Designing a minibinder against an MBL fold metallo-hydrolase

The target is an MBL fold metallo-hydrolase from Eubacteriales, with the sequence: MNGRIKVHYLYHSGYAVQLDDRLLVFDYYLDKPEGEVRSLDTGVIEPEEIKDFDTLVFSSHRHQDHFNPVILSWRENLPRIKYILSWDIPRRYHTGNTVMKPGMRAFPDEGVNVFALKSTDEGVAFLVEVNGVVIYHAGDLNWWHWDEEPKSWNNDMAARFKREMEQLKGVKIDIAFLTTDPRQESNALLGAEYFVEHVGAKIIFPMHFWDDYSIMRTIEEKKATHPGFGAFQPVIRRGACFEF

The starting design is a minibinder of 65 residues: MSEEVYEKLYKVKSLDEALKVIKDNQEDVLEWVDDNMPEEEADKVFFQGYSEEFIRKLLEEVKKR

Co-folded model of the target and the binder:
Amino acid sequence: MNGRIKVHYLYHSGYAVQLDDRLLVFDYYLDKPEGEVRSLDTGVIEPEEIKDFDTLVFSSHRHQDHFNPVILSWRENLPRIKYILSWDIPRRYHTGNTVMKPGMRAFPDEGVNVFALKSTDEGVAFLVEVNGVVIYHAGDLNWWHWDEEPKSWNNDMAARFKREMEQLKGVKIDIAFLTTDPRQESNALLGAEYFVEHVGAKIIFPMHFWDDYSIMRTIEEKKATHPGFGAFQPVIRRGACFEF
Amino acid sequence: MSEEVYEKLYKVKSLDEALKVIKDNQEDVLEWVDDNMPEEEADKVFFQGYSEEFIRKLLEEVKKR
Repeated sequence: MNGRIKVHYLYHSGYAVQLDDRLLVFDYYLDKPEGEVRSLDTGVIEPEEIKDFDTLVFSSHRHQDHFNPVILSWRENLPRIKYILSWDIPRRYHTGNTVMKPGMRAFPDEGVNVFALKSTDEGVAFLVEVNGVVIYHAGDLNWWHWDEEPKSWNNDMAARFKREMEQLKGVKIDIAFLTTDPRQESNALLGAEYFVEHVGAKIIFPMHFWDDYSIMRTIEEKKATHPGFGAFQPVIRRGACFEF
Repeated sequence: MSEEVYEKLYKVKSLDEALKVIKDNQEDVLEWVDDNMPEEEADKVFFQGYSEEFIRKLLEEVKKR
């Protein structure tokens, strides 16, 4: 990494990654800032603030907590903006954009390589390479174990998740955004535990936790038995900025 | 939707079975939704998922065919 990378937590699964003159925005959802000022530092995208970046916007699937159609209005002020959308987003939004299905590779802009993995829930996960920096955004590709589901359902979920992780083995991931949903209770970190042990990344950010920041304490406790969890960054507010 | 997906949906015995067929064949199902439902109704399926009401409607249309 070049020491010029900034990561802003926006909300839920939404993050912004600044790489030199590029901005990568993932799974934008909540378009209301903390407080009154619209900024990356308050958890939202304000087009005027980012106008000097070559911006790429990714949406992993059709659900509203990962795809806010407002992102397409940004094109009015940002004529060079590009969109990389999962196949399952309504087709009326596909025109003029990069649309990805599992297993596809795309080159939406100079020096940008995107590969789509199959989600265990909906749509895709993204593996992105920009100028030698490798970024993984899981979307909802996670080990969704639910204690109230039948054993066969949970076994199938585990098998599908592990199969997708096989595609990431050997990839040197710099930044990973991993699903860590507190609604799974004691199972919230199953996916992250498997990822850290079998894939790994230099820097890891949790996502998909809504307003429940207590997941950060759960992650911290896991460091005692899972040394790879040391890569997790402590996300404690919207607009939190991390520099590398 | 492909004839294979129509046949699978025709044969289901429960909403849970129907949901599994839908989830296994989402591209076909969502294409049908885009082509056959008013935009407001289609948007509920896309943004909110496969409700019981949607599943029943789909199965009724499959049986009419």

All structures and binding outcomes here are computer predictions, not measurements.

The first mutant is E27->P. In the binder's third helix, E27 packs against target W87 and forms a salt bridge with target K101. Under this change, the interface is predicted to become weaker than in the starting design. The mutant has no reliable bound position, so new contacts cannot be assigned. Proline cannot pair with a lysine, and it lacks the backbone NH used in helical hydrogen bonding, so both lost charge and a disturbed helix may contribute. E27 stays.

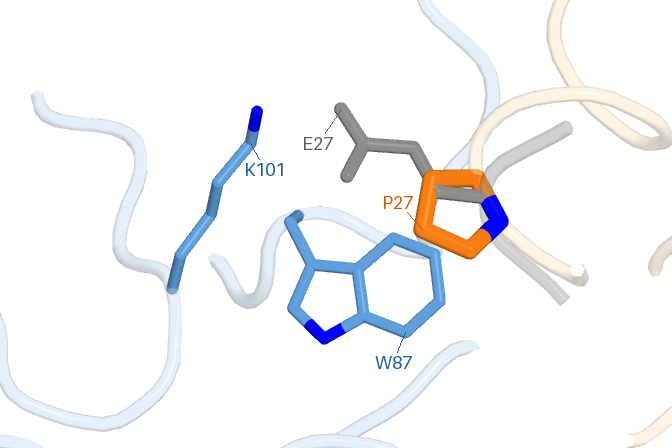
E27->P beside target W87 and K101, with the old side chain in gray, the new one in orange and target residues in blue. Each close-up shows one of several predicted models, with close polar atoms joined by dashes; some don't hold up in repeat predictions, and the text doesn't count them.

The mutant E27->Q/L30->F/F46->L alters the same glutamate and two hydrophobic residues. Binder L30, in helix 3, lies against target R62, W87 and D88. Binder F46, in helix 4, packs on target R62, D88, I89 and P90, and its backbone hydrogen-bonds to R62. Applied to the starting design, these changes are predicted to strongly disfavor binding, and the complex can no longer be modelled with confidence. A charge is removed while two side chains sharing one target surface are resized, which could spoil the fit, but their effects cannot be separated here. None is kept.

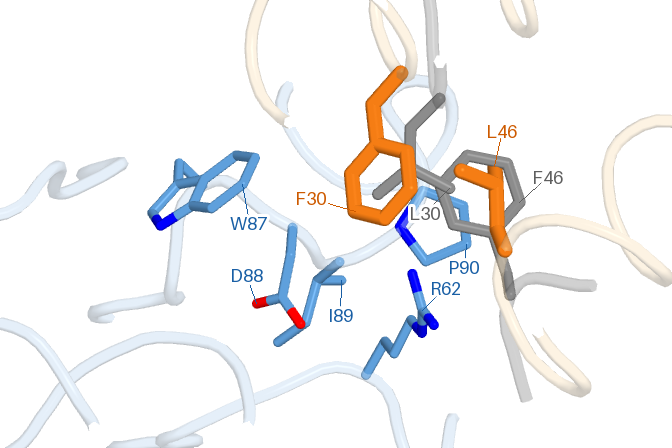
F46->L and L30->F with target R62, W87, D88, I89 and P90.

Consider F47->R. The ring of binder F47, in helix 4, rests against target Q64, F67, P69 and P90. Relative to the starting design, predicted affinity is greatly lowered, and no dependable binding arrangement emerges. A phenylalanine and two prolines make a largely nonpolar surface, well suited to an aromatic ring. Arginine probably fails to match that packing and brings a charge that is costly to shield from water. F47 is retained.

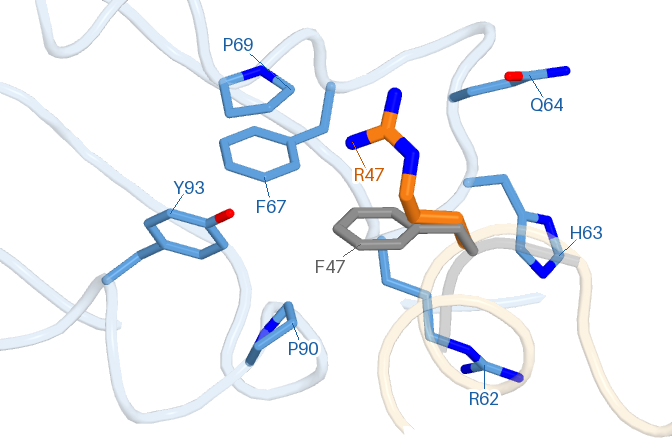
F47->R among target R62, H63, Q64, F67, P69, P90 and Y93.

Next door in helix 4, Q48->I replaces a glutamine that has no consistent contact with the target. Under this change, the modelled interface becomes stronger. I48 only grazes target H63, but contacts appear elsewhere: binder K23, in helix 2, gains a salt bridge with target D121, and the backbone of binder F47 hydrogen-bonds to the backbone of target Q64. The effect may therefore be indirect, through a small adjustment in how the binder sits. I48 is carried forward, and this mutant becomes the best design so far.

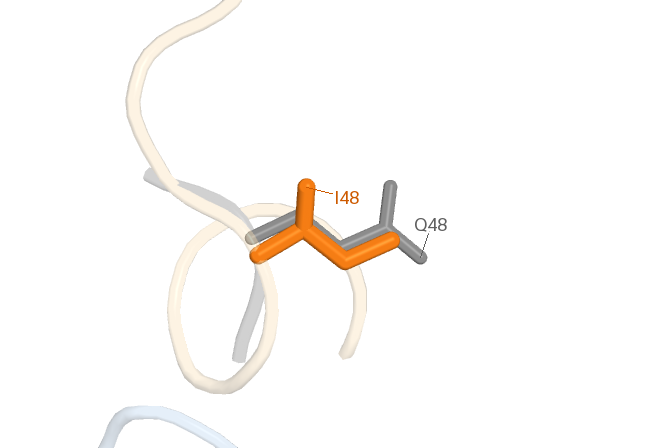
Q48->I, with no target residue near enough to be drawn.

The mutant D35->Y changes an aspartate in binder helix 3 that forms a salt bridge with target R91. Applied to the best design so far, it is predicted to disfavor binding heavily. Y35 finds no lasting contact, and the salt bridges from binder D34 to target R91 and from binder K23 to target D121 also disappear. Binder E31 picks up a salt bridge with R91, evidently without making up the loss. The aspartate seems to help organize the acidic residues around this arginine, which a bulky neutral ring cannot do. D35 stays.

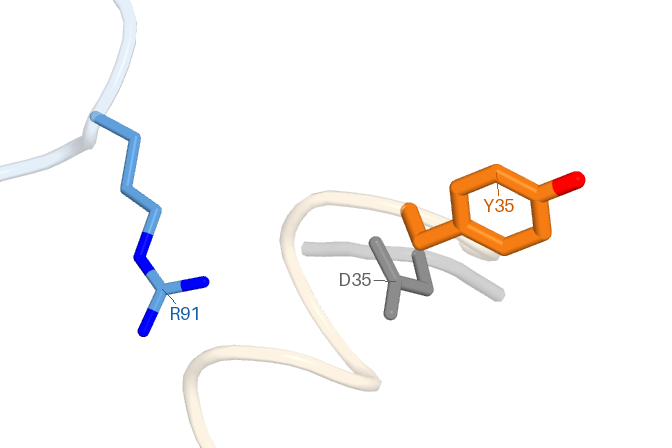
D35->Y with target R91.

Now take E27->T/D35->T/F47->E. Binder E27 contacts target W87 and K101, D35 pairs with target R91, and F47 covers the patch around target F67 while hydrogen-bonding through its backbone to Q64. Relative to the best design so far, computed affinity falls sharply, and the binder's placement becomes uncertain. Two salt-bridging acids are gone, and a carboxylate replaces a ring at a nonpolar site. Any of these could be responsible, and all are discarded.

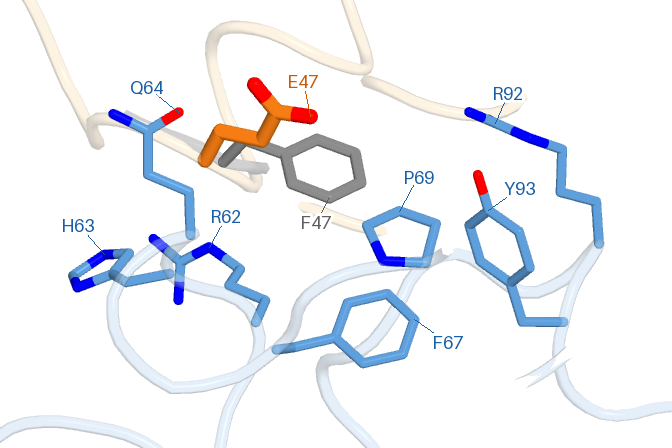
F47->E, laid onto the earlier design's pose, with target R62, H63, Q64, F67, P69, R92 and Y93.

The mutant D34->E/E39->D/F47->H lengthens one acid, shortens another and exchanges the ring at position 47. Binder D34, in helix 3, packs on target R91, pairs with its charge and hydrogen-bonds to its backbone. Binder E39, in helix 4, packs on and pairs with target R92, while F47 lies against target Q64, F67, P69 and P90. Under these changes, the interface is expected to become much weaker, with no trustworthy model of the complex. Histidine is aromatic but smaller and more polar than phenylalanine, so it is a plausible cause given the result for F47->R. The altered reach of the acids could also matter. The best design so far is unchanged.

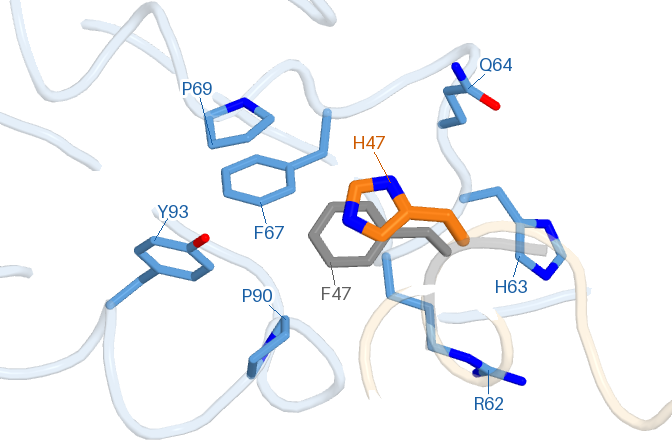
F47->H with target R62, H63, Q64, F67, P69, P90 and Y93.

The single change D34->Q puts a longer, neutral side chain in place of the aspartate that meets target R91 through packing, a salt bridge and a hydrogen bond to its backbone. Applied to the best design so far, it is predicted to favor binding. Q34 keeps the packing and the hydrogen bond but gives up the salt bridge, so that charge pair appears dispensable. The extra methylene may allow a more comfortable reach to R91, and glutamine generally suits a helix better than aspartate does. Q34 joins I48 in the best design so far.

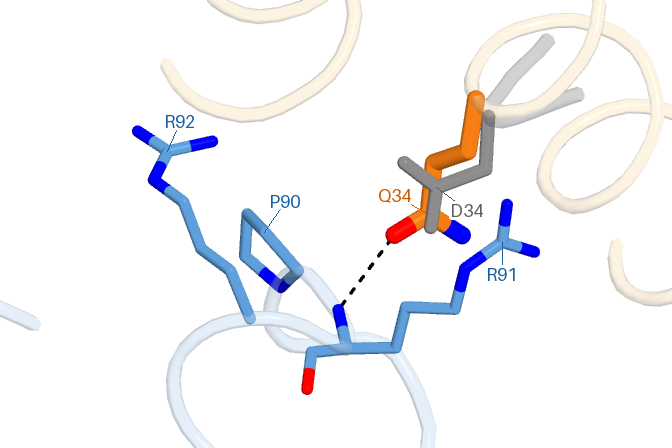
D34->Q with target P90, R91 and R92.

Consider E39->K/F47->N/Y50->F. Binder E39 pairs with target R92, F47 packs on the patch around target F67, and Y50, in a binder loop, hydrogen-bonds to target R62. Relative to the best design so far, predicted affinity is far lower, and no convincing bound arrangement is found. Lysine would bring a positive charge toward an arginine, asparagine offers little nonpolar surface, and phenylalanine lacks tyrosine's hydroxyl. Each is a reasonable suspect, but none is tested alone, and none is kept.

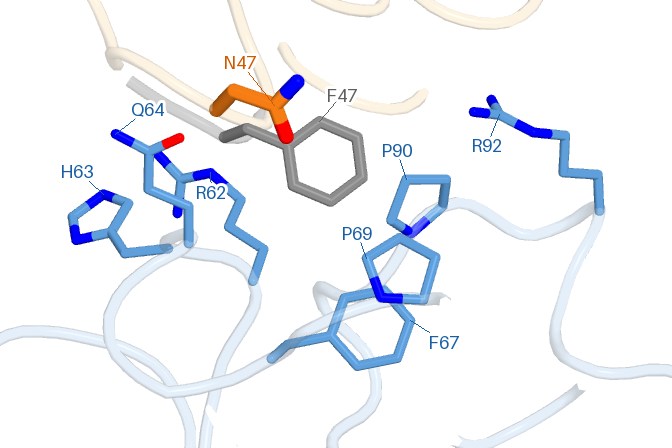
F47->N, laid onto the earlier design's pose, with target R62, H63, Q64, F67, P69, P90 and R92.

The mutant V12->T changes a binder loop residue that makes no regular contact with the target. Under this change, the predicted interface becomes neither appreciably stronger nor weaker. T12 also stays clear of the target, and its shape resembles that of valine, which probably explains the tolerance. V12 is retained.

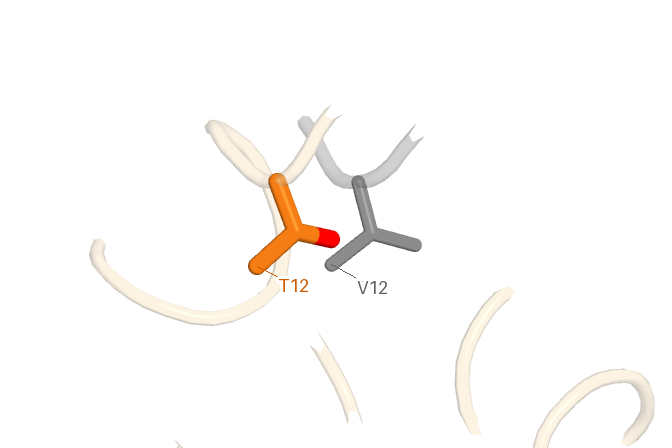
V12->T, with no target residue in drawing range.

In another binder loop, N25->H replaces an asparagine with no persistent target contact. Applied to the best design so far, the change is roughly binding-neutral in the prediction. H25 gains no such contact either. Although it adjoins the interface residue Q26 in sequence, its side chain apparently has little part in recognition. N25 stays.

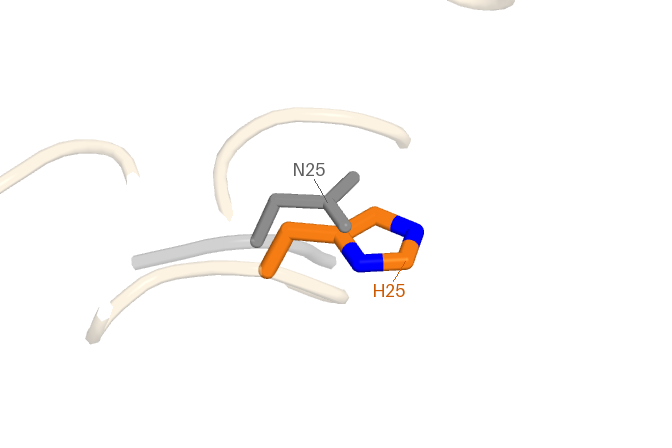
N25->H, with no target residue close enough to show.

Consider D24->N, which removes a charge from binder helix 2 at a position without a steady partner on the target. Relative to the best design so far, computed affinity is essentially neither raised nor lowered. N24 likewise has no partner, suggesting that this charge matters little to the interface. The change is not adopted.

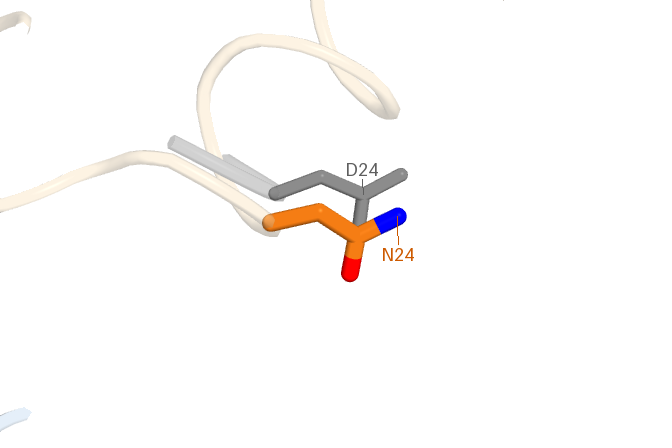
D24->N, with no target residue near enough to appear.

The mutant S2->R/Q26->E/Q34->E combines three changes. Binder S2, in a loop at the N terminus, has no sustained target contact. Q26, in helix 3, hydrogen-bonds to target R62 and E122, and Q34 packs on target R91 and hydrogen-bonds to its backbone. Under these changes, the interface is predicted to become stronger.

R2 remains free of steady contacts. E26 forms a salt bridge with target R62 and packs on W87, though it also sits near the like charge of target E122. E34 keeps the glutamine's contacts, restores the salt bridge with R91 and adds packing on P90, while binder L30 regains contact with target D88. The two new charge pairs plausibly outweigh the repulsion, but no single change can be credited. The presence of E34 here also suggests that it was not the main trouble in D34->E/E39->D/F47->H. All three changes enter the best design so far.

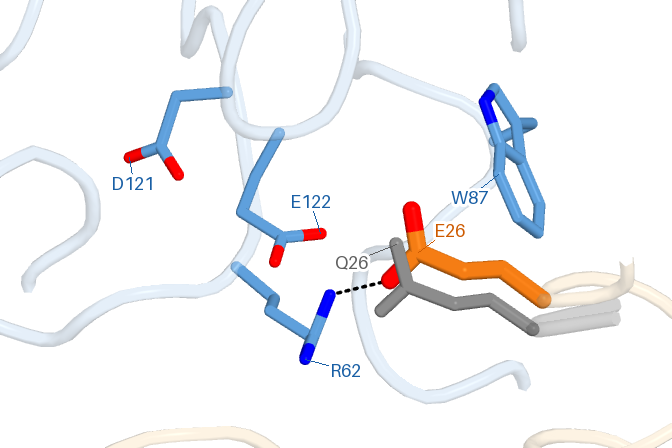
Q26->E with target R62, W87, D121 and E122.

Next, F46->L is made on its own. The binder's phenylalanine spans target R62, D88, I89 and P90, with a hydrogen bond from its backbone to R62. Applied to the best design so far, the change is predicted to strongly disfavor binding. L46 preserves the hydrogen bond but packs only on P90. Hydrophobicity alone thus seems insufficient, and the broad ring is probably needed to bridge these target residues. This change may also account for much of the loss in E27->Q/L30->F/F46->L. F46 stays.

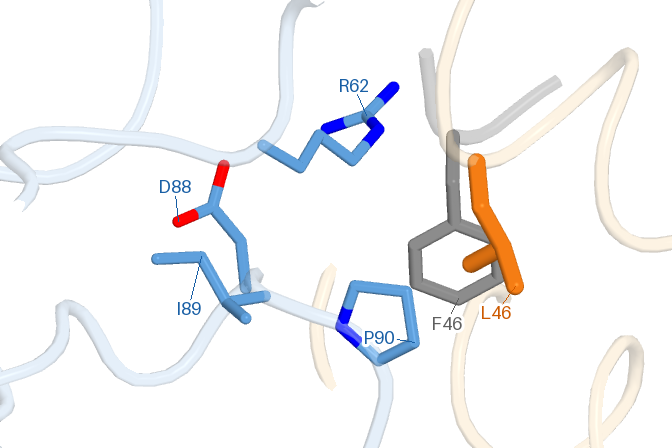
F46->L with target R62, D88, I89 and P90.

Consider D43->E, which lengthens an acid in binder helix 4 that forms a salt bridge with target R92. Relative to the best design so far, predicted affinity is greatly lowered. E43 still pairs with R92, but binder E39 loses both its packing and its salt bridge with that arginine, and binder F46 loses contact with target D88. The longer side chain probably shifts R92 or the binder helix, keeping its own contact at the expense of its neighbors'. D43 is retained.

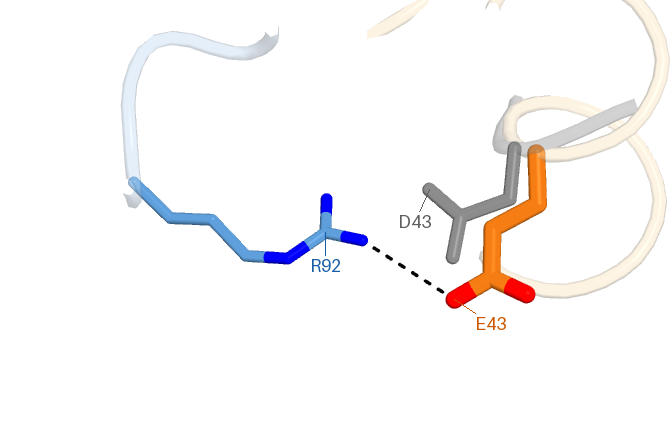
D43->E with target R92.

The best design overall carries S2->R/Q26->E/D34->E/Q48->I. It is predicted to bind far better than the starting design, and its interface is modelled with confidence. Its sequence is: MREEVYEKLYKVKSLDEALKVIKDNEEDVLEWVEDNMPEEEADKVFFIGYSEEFIRKLLEEVKKR

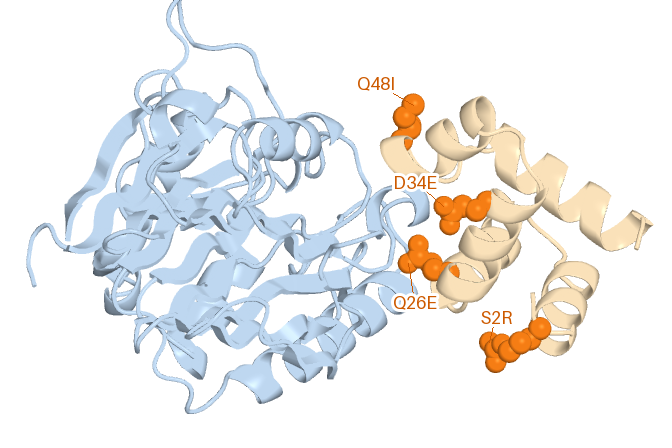
The whole final complex, with the target in pale blue, the binder in pale orange and side chains that differ from the start as orange spheres.

For this target, the predictions favor two phenylalanines flanked by well-placed acids. Binder F46 covers target R62, D88, I89 and P90, where leucine is a poor substitute. Binder F47 covers target Q64, F67, P69 and P90, and every mutant with a polar or charged residue there fares much worse, although only arginine is tested alone. Binder L30 adds packing around target W87, Y50 hydrogen-bonds to target R62, and K23 pairs with target D121 and E122, but their separate contributions are untested. Isoleucine is favored over glutamine at 48, perhaps indirectly.

The target's basic residues are best met by binder E26 at R62, E27 at K101, E34 and D35 at R91, and E39 and D43 at R92. Length appears to matter as well as charge: position 34 does well with the longer glutamine or glutamate, whereas position 43 prefers the shorter aspartate. The predictions argue against proline at 27, tyrosine at 35, glutamate at 43 and the loss of either phenylalanine, while the changes tried at 12, 24 and 25 make little difference.